Design review of a minibinder against a SnoaL-like polyketide cyclase

The target was a SnoaL-like polyketide cyclase from Alphaproteobacteria.

Target sequence: MRHAVLAILALLVSATSSWAADVEANKQLYRNLMEDVWVKRQPAAIEKYLAPNFIEHNKNISSSIEGRKQFVAALLAGFSDYRAEIQIIVAEGDMVVARVEWTGTQDGPFLGRPATGNKLRFSTADFFRVENGKFVEHWDVVDSLPRAVAFGLVPPPAR

Starting binder: MLTRRERKRRALLAFLEEMKRNLKRLLKELKKRGPDPGDEEDEAAFIDYIESQIKEAEEIIKKLRRQ

Structure prediction before any mutation:
């Protein structure tokens, strides 16, 4: 009787720990990606985190890993102080969702446009699906209004 | 009483709604001012991108609300 109860309790603890570990591991995978790419400024690190058949849903981001590395490298070159701050991170099932605040000064050329000296602060929502310890699918929403205002494309919102 | 996860999910929903409002405002202002001469194609691509981002936000909001 006692052996069966201990075995049942061990199974429940093991299953709970495995599920919680998957959620925490997926959040840590996102933190590691952000650390390696943006804090350590290593675009090539993308290869460690994205599966070969990675699917990108943002129309402005290349669907290829090489194109994504090139885009990240261009951002880092145009904004020498570019910084990401994870403000919220949630993982559930195979999804990781994050709110990120970005800051930087455009002190170099970016996407064919000369340096402006403009200071940016804007937010994004990132969504990644995880399979087998790799990111396999990505969506995002970029709050483009603050950037457009900062670059004089549109007026500031009315008060 | 809400769990920590549920509070974060609600915060993300509110954030996405604000981003959607910002993108709609940006879209309205871009269409109002029109492109500078020589920028017509680039501005059309940017408008198309903003429209796609609004659509993406709407889909994500729907998914998060079902949880």
């Amino acid at each position: 009787m006692r052996h069966a109860v201990l075995a049942i309790l061990a199974l429940l603890v093991s299953a709970t720990s495995s599920w919680a570990a998957d959620v925490e591991a997926n959040k840590q995978l996102y933190r590691n990606l952000m650390e390696d790419v943006w804090v350590k400024r290593q675009p090539a690190a993308i290869e460690k985190y994205l599966a070969p058949n990675f699917i990108e849903h943002n129309k402005n981001i290349s669907s290829s890993i090489e194109g994504r590395k090139q885009f990240v490298a261009a951002l880092l070159a145009g904004f020498s102080d570019y910084r990401a701050e994870i403000q919220i991170i949630v993982a559930e099932g195979d999804m990781v969702v994050a709110r990120v605040e970005w800051t930087g000064t455009q002190d170099g050329p970016f996407l064919g446009r000369p340096a402006t000296g403009n200071k940016l602060r804007f937010s994004t929502a990132d969504f990644f699906r995880v399979e087998n310890g790799k990111f396999v699918e990505h969506w995002d929403v970029v709050d483009s209004l603050p950037r457009a205002v900062a670059f004089g494309l549109v007026p500031p919102p009315a008060r | 009483m809400l769990t920590r996860r549920e509070r974060k999910r609600r915060a993300l929903l509110a954030f996405l709604e604000e981003m959607k409002r910002n993108l709609k405002r940006l879209l309205k202002e871009l269409k109002k001012r029109g492109p500078d001469p020589g920028d017509e194609e680039d501005e059309a691509a940017f408008i198309d991108y903003i429209e796609s981002q609004i659509k993406e936000a709407e889909e994500i909001i729907k998914k998060l609300r079902r949880q």

All structures and binding outcomes here were computational predictions, and none was measured.

The first mutant was Phe15Met, in the binder's first helix, where the phenylalanine lay against target strand residues Arg99, Ser123, Thr124 and Ala125. The edit was predicted to be neutral, and the starting design remained the parent. Methionine kept only Arg99 and Ala125, while binder Met19 picked up Ser123, so an aromatic ring seemed unnecessary.

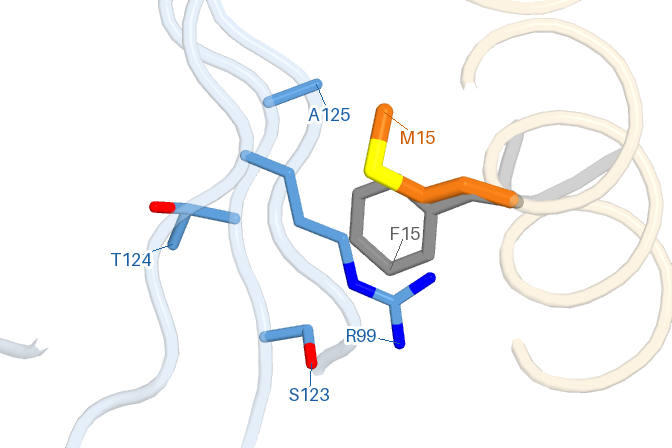
Phe15Met beside target Arg99, Ser123, Thr124 and Ala125, with the old side chain gray, the new one orange and target residues blue. Only one of the repeated predictions is pictured each time, with dashes for its possible hydrogen bonds; only those that persist from model to model count as bonds in the text.

Arg25Tyr, farther along that helix, replaced an arginine resting on target Pro157. Computed binding went up, and this mutant became the parent. Tyrosine met target Leu145, Pro156 and Pro157 and hydrogen-bonded to the backbone of Pro155 and Pro156. Aromatic rings pair well with proline, which may have helped in this parent.

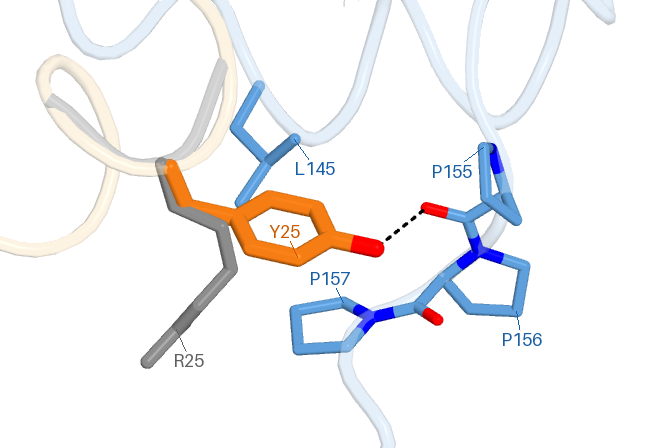
Arg25Tyr with target Leu145, Pro155, Pro156 and Pro157.

Phe15Tyr + Leu26Glu + Ile50Leu + Gln53Pro spanned both helices. Phe15 occupied its strand site, Leu26 contacted target Ser144, Leu145, Ala148 and Val154, Ile50 grazed Ser144, and Gln53 hydrogen-bonded to the target backbone at Asp140 and Val142. The modelled interaction got much weaker, and the parent stayed. Tyr15 gained a hydrogen bond to target Ser123, but Glu26 retained only Leu145, Pro53 lost the backbone bonds, and binder Asn22 left target Asp143. A charge in a largely nonpolar patch and a proline within a helix were both plausible causes.

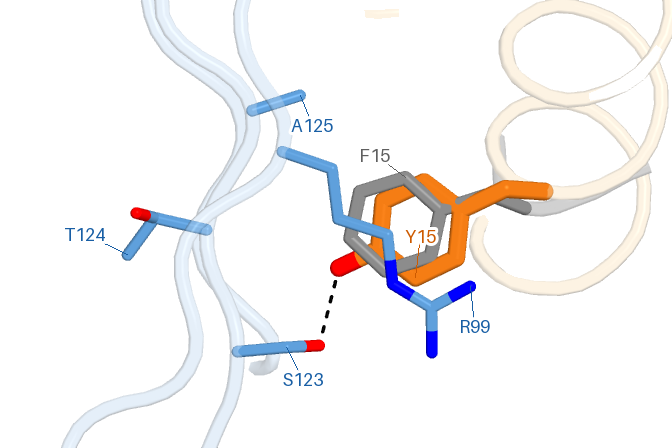
Phe15Tyr with target Arg99, Ser123, Thr124 and Ala125.

Leu26Tyr + Gln53Asn altered the same leucine by target Leu145 and the same backbone-bonding glutamine. This mutant ranked lower and was dropped. Both new residues kept the old partners, but binder Tyr49 lost its hydrogen bond to target Asn58, and binder Glu56 approached target Asp140, gaining a backbone bond while bringing like charges together. A bulkier residue at 26 or a shorter one at 53 may have shifted the fit.

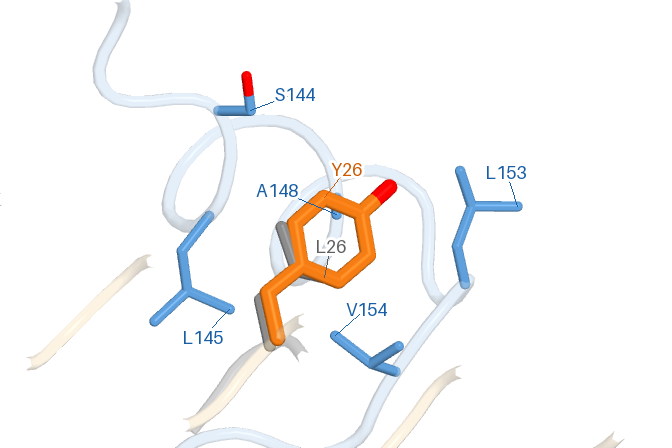
Leu26Tyr with target Ser144, Leu145, Ala148, Leu153 and Val154.

Leu16Ile + Ile60Leu changed two residues touching target Phe127, with Leu16 also reaching Val141. The pair was superior by the score and was carried forward. Ile16 traded Val141 for target Ala125, while Leu60 added target Trp139 and Asp140. Different branching probably fitted this aromatic surface better, though neither edit was tested alone here.

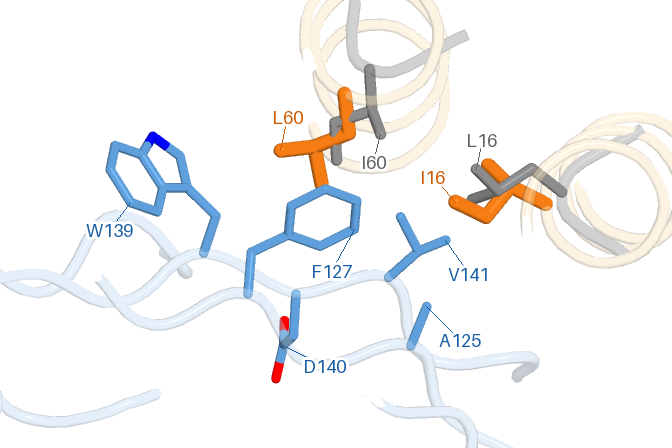
Leu16Ile and Ile60Leu with target Ala125, Phe127, Trp139, Asp140 and Val141.

Met19Ser + Ile50Val + Lys63Arg + Gln67Trp came next. Met19 contacted target Thr124, Ala125, Val141 and Asp143, Ile50 brushed Ser144, Lys63 lay on Trp139, and the terminal Gln67 met Glu92. Computed binding was essentially unchanged, so the parent stood. Ser19 kept only Asp143, Val50 had no stable partner and Arg63 stayed on Trp139, while Trp67 spread across target Val90, Ala91, Glu92, Met95 and Val97. Gains and losses may have cancelled.

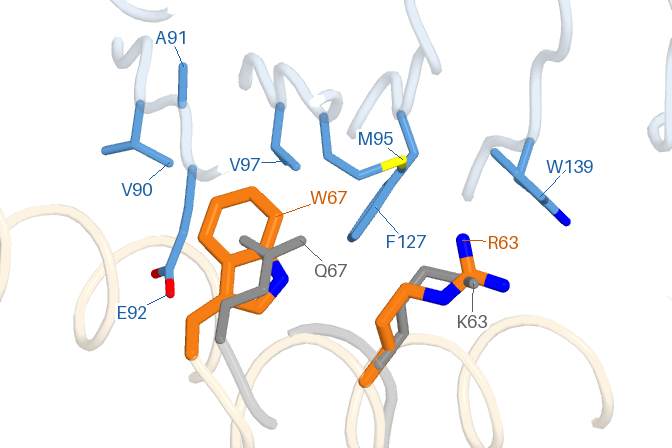
Gln67Trp and Lys63Arg with target Val90, Glu92, Met95, Val97 and Trp139.

In Phe15Met + Leu30Phe + Leu60Lys + Lys63Ala, Phe15 started on the target strands, Leu30 on Val154, Leu60 on Phe127, Trp139 and Asp140, and Lys63 on Trp139. The set was predicted to be neutral and was not kept. Met15 again covered less, Phe30 added target Leu153, and Ala63 lost contact. Lys60 still met both target aromatics, perhaps because its hydrocarbon stem could stand in for leucine.

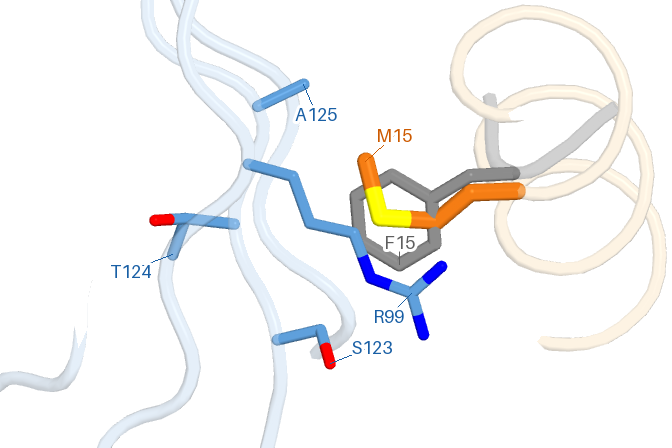
Phe15Met with target Arg99, Ser123, Thr124 and Ala125.

Arg9Ala + Phe15Met + Leu23Asn + Tyr49Ile combined the Phe15 edit with changes to Arg9, which skimmed target Val90, and Leu23, loosely near Val141, Val142 and Ser144. Tyr49 lay against target Asn58 and Asn60, hydrogen-bonding to the former. Computed binding went down sharply, and the mutant was discarded. Asn23 bonded to the target backbone, but Ile49 kept only Asn60, binder Asp48 lost its salt bridge to target Lys59, and binder Gln53 lost its bond to Asp140. Since Phe15Met alone had been tolerated, a loosened target loop or a polar residue at 23 seemed likelier explanations.

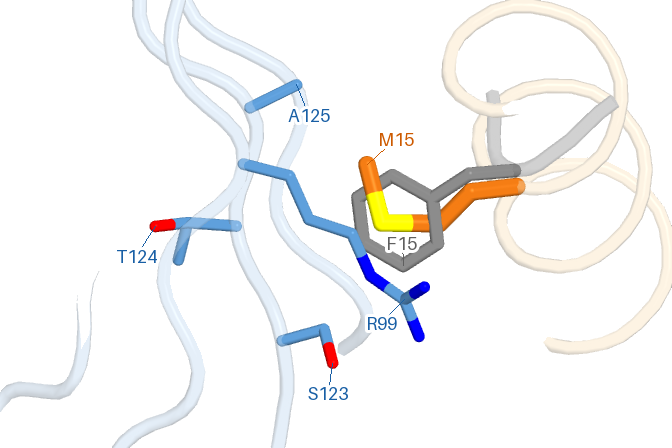
Phe15Met beside target Arg99, Ser123, Thr124 and Ala125.

Glu56Met + Glu59Lys, in the second helix, replaced one glutamate touching target Trp139 and another with no lasting partner. The mutant ranked level with the parent, which was retained. Met56 added target His57 and Lys59 of the binder only grazed Trp139, apparently too little to matter.

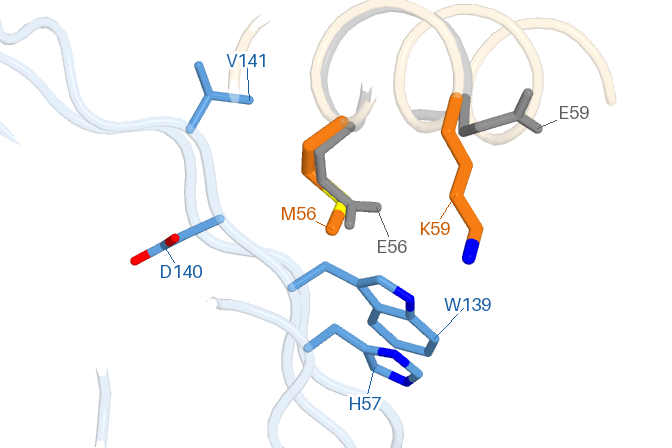
Glu56Met and Glu59Lys with target His57, Trp139, Asp140 and Val141.

Phe15Leu + Met19Ile + Asp39Glu + Gln67Met changed the two residues around target Ala125, a loop aspartate away from the target, and the glutamine on target Glu92. The modelled interaction got stronger, making this the new parent. Leu15 kept target Arg99 and Ala125, Ile19 kept Val141 and Asp143, and Glu39 brushed Arg113. Met67 extended to target Met95 and Val97, and binder Leu12 gained Ala98. The added nonpolar contact may have helped, but no edit could be credited individually.

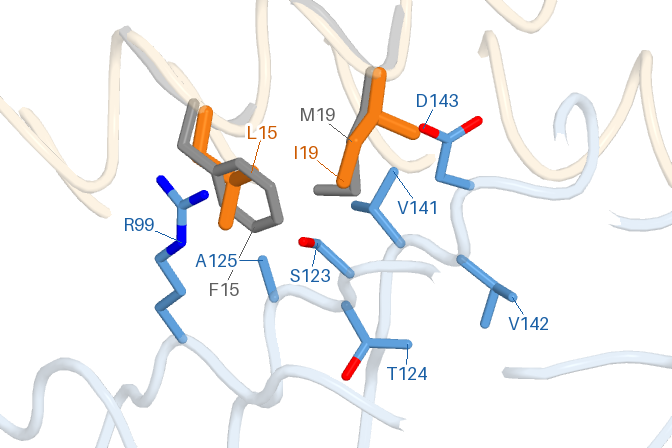
Phe15Leu and Met19Ile with target Arg99, Ala125, Val141 and Asp143.

Tyr25Ser removed the ring that met target Leu145 and the loop from Pro155 to Pro157. Computed binding hardly moved, and tyrosine was kept. Serine made no steady contact, while binder Phe46 reached target Leu153. Despite its earlier benefit, the tyrosine seemed dispensable in this parent.

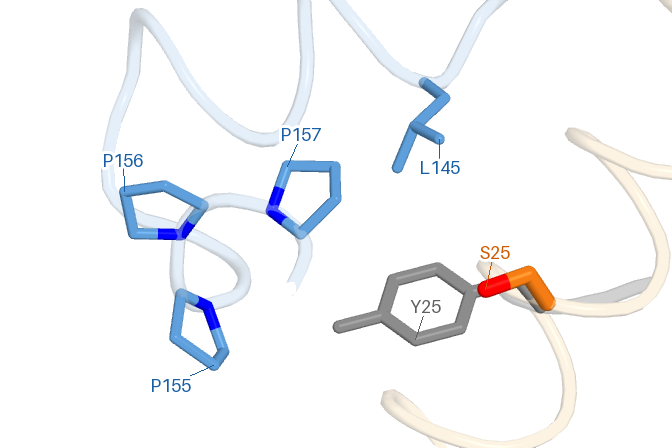
Tyr25Ser with target Leu145, Pro155, Pro156 and Pro157.

Tyr25Leu + Tyr49Asn + Leu60Phe + Lys63Met involved the tyrosines at the target's proline and asparagine loops, along with two residues on target Phe127 and Trp139. It was inferior by the score and was set aside. Leu25 kept only Leu145, Asn49 left Asn58 and bonded to Asn60, Phe60 exchanged Asp140 for Val141, and Met63 left Trp139. With position 25 so tolerant, suspicion fell on the others, especially 49, where replacement had accompanied a decline before.

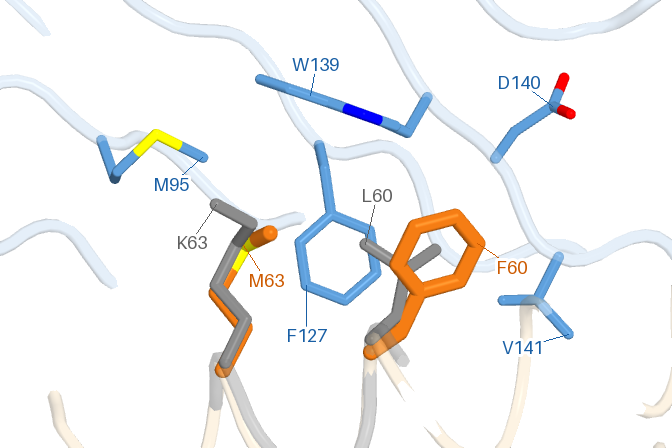
Leu60Phe and Lys63Met with target Met95, Phe127, Trp139, Asp140 and Val141.

Ile19Leu altered the residue lying on target Val141 and Asp143. It was predicted to be neutral, and isoleucine stayed. Leucine held both partners and added target Thr124, suggesting that either shape fitted.

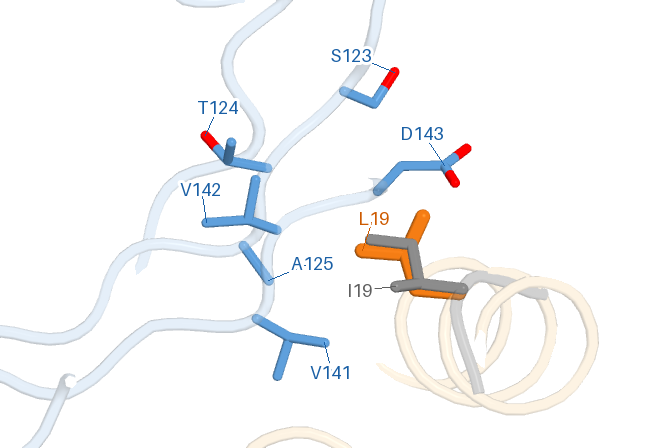
Ile19Leu with target Thr124, Val141 and Asp143.

Ile16Leu reversed an earlier edit, at a position contacting target Ala125 and Phe127. The modelled interaction was about as strong as before, and the parent stood. Leucine kept both and regained target Val141. This hinted that Ile60Leu had supplied the earlier gain, although the background had since changed.

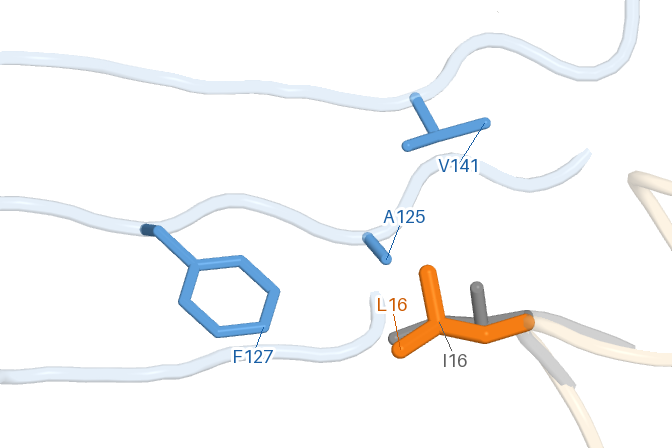
Ile16Leu with target Ala125, Phe127 and Val141.

Tyr25Arg restored the starting residue in place of the ring on the target's prolines. The mutant ranked alongside the parent and was not adopted. Arginine merely skimmed target Leu145, and binder Glu29 lost Pro155. The contacts did not explain why tyrosine's advantage had faded.

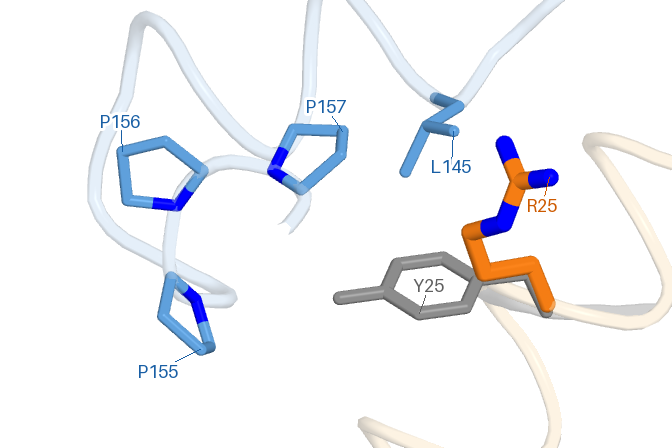
Tyr25Arg with target Leu145, Pro155, Pro156 and Pro157.

Asn22Val + Leu60Ile replaced an asparagine that hydrogen-bonded to target Asp143 and touched Leu145, and the leucine on Phe127, Trp139 and Asp140. The pair was predicted to be deleterious and was dropped. Val22 kept only Leu145. Ile60 retained its partners, but binder Ile16 lost Phe127 and Leu15 lost Ala125. The missing hydrogen bond, the altered branching at 60, or both could have been responsible.

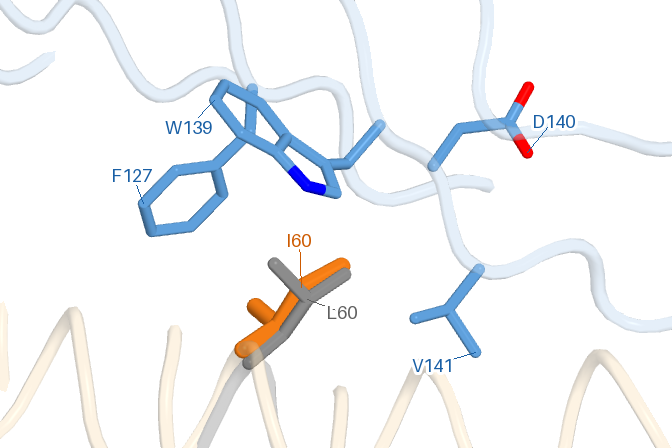
Leu60Ile with target Phe127, Trp139, Asp140 and Val141.

Glu39Ala shortened a loop residue in faint contact with target Arg113. Computed binding held steady, and the parent was kept. Alanine had no stable partner, so that peripheral contact probably contributed little.

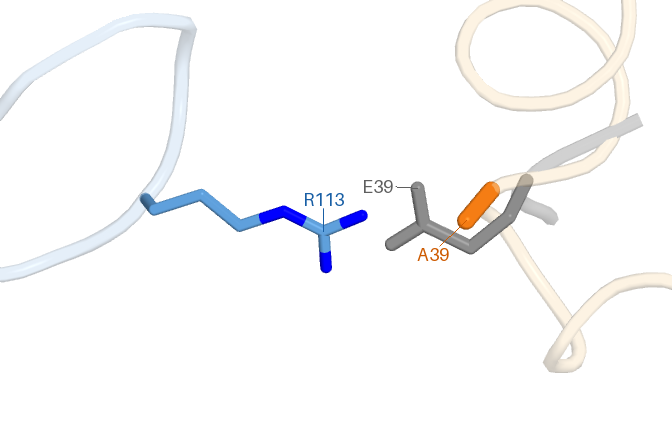
Glu39Ala with target Arg113.

The best design carried Phe15Leu + Leu16Ile + Met19Ile + Arg25Tyr + Asp39Glu + Ile60Leu + Gln67Met. It ranked far higher than the start, with a confidently predicted interface.

Final binder: MLTRRERKRRALLALIEEIKRNLKYLLKELKKRGPDPGEEEDEAAFIDYIESQIKEAEELIKKLRRM

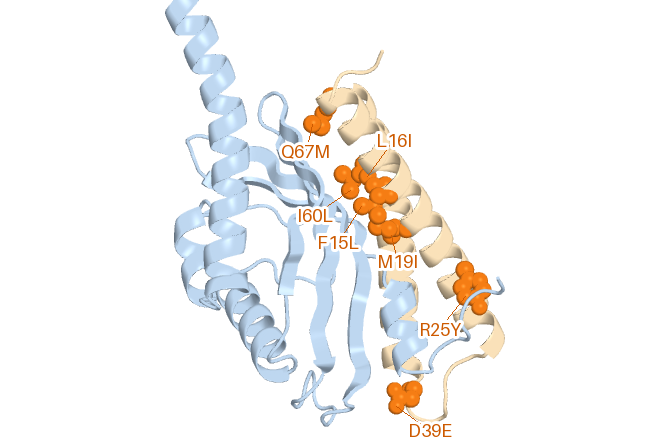
The final complex, with the target pale blue, the binder pale orange and side chains that differ from the start as orange spheres.

The predictions favored nonpolar side chains along the target's strands. Binder Leu12, never varied, lay across target Ile88, Val90 and Val97, and aliphatic residues sufficed at binder positions 15, 16 and 19. Leucine appeared preferable to isoleucine at 60, against target Phe127 and Trp139. Methionine suited 67, near target Met95 and Val97, as did leucine at 26, by target Leu145 and Val154.

They also favored keeping the polar anchors: binder Asn22 to target Asp143, Gln53 to the backbone of Asp140 and Val142, and Tyr49 and Asp48 to the loop at Asn58 and Lys59. Every mutant that replaced binder Asn22, Leu23, Leu26, Tyr49 or Gln53 ranked lower, though always with other edits present. The changes most worth avoiding were charge or bulk at 26, proline at 53, a polar residue at 23 and loss of the ring at 49. Positions 25 and 39 were permissive in the final parent, and extra contacts alone did not reliably raise computed binding.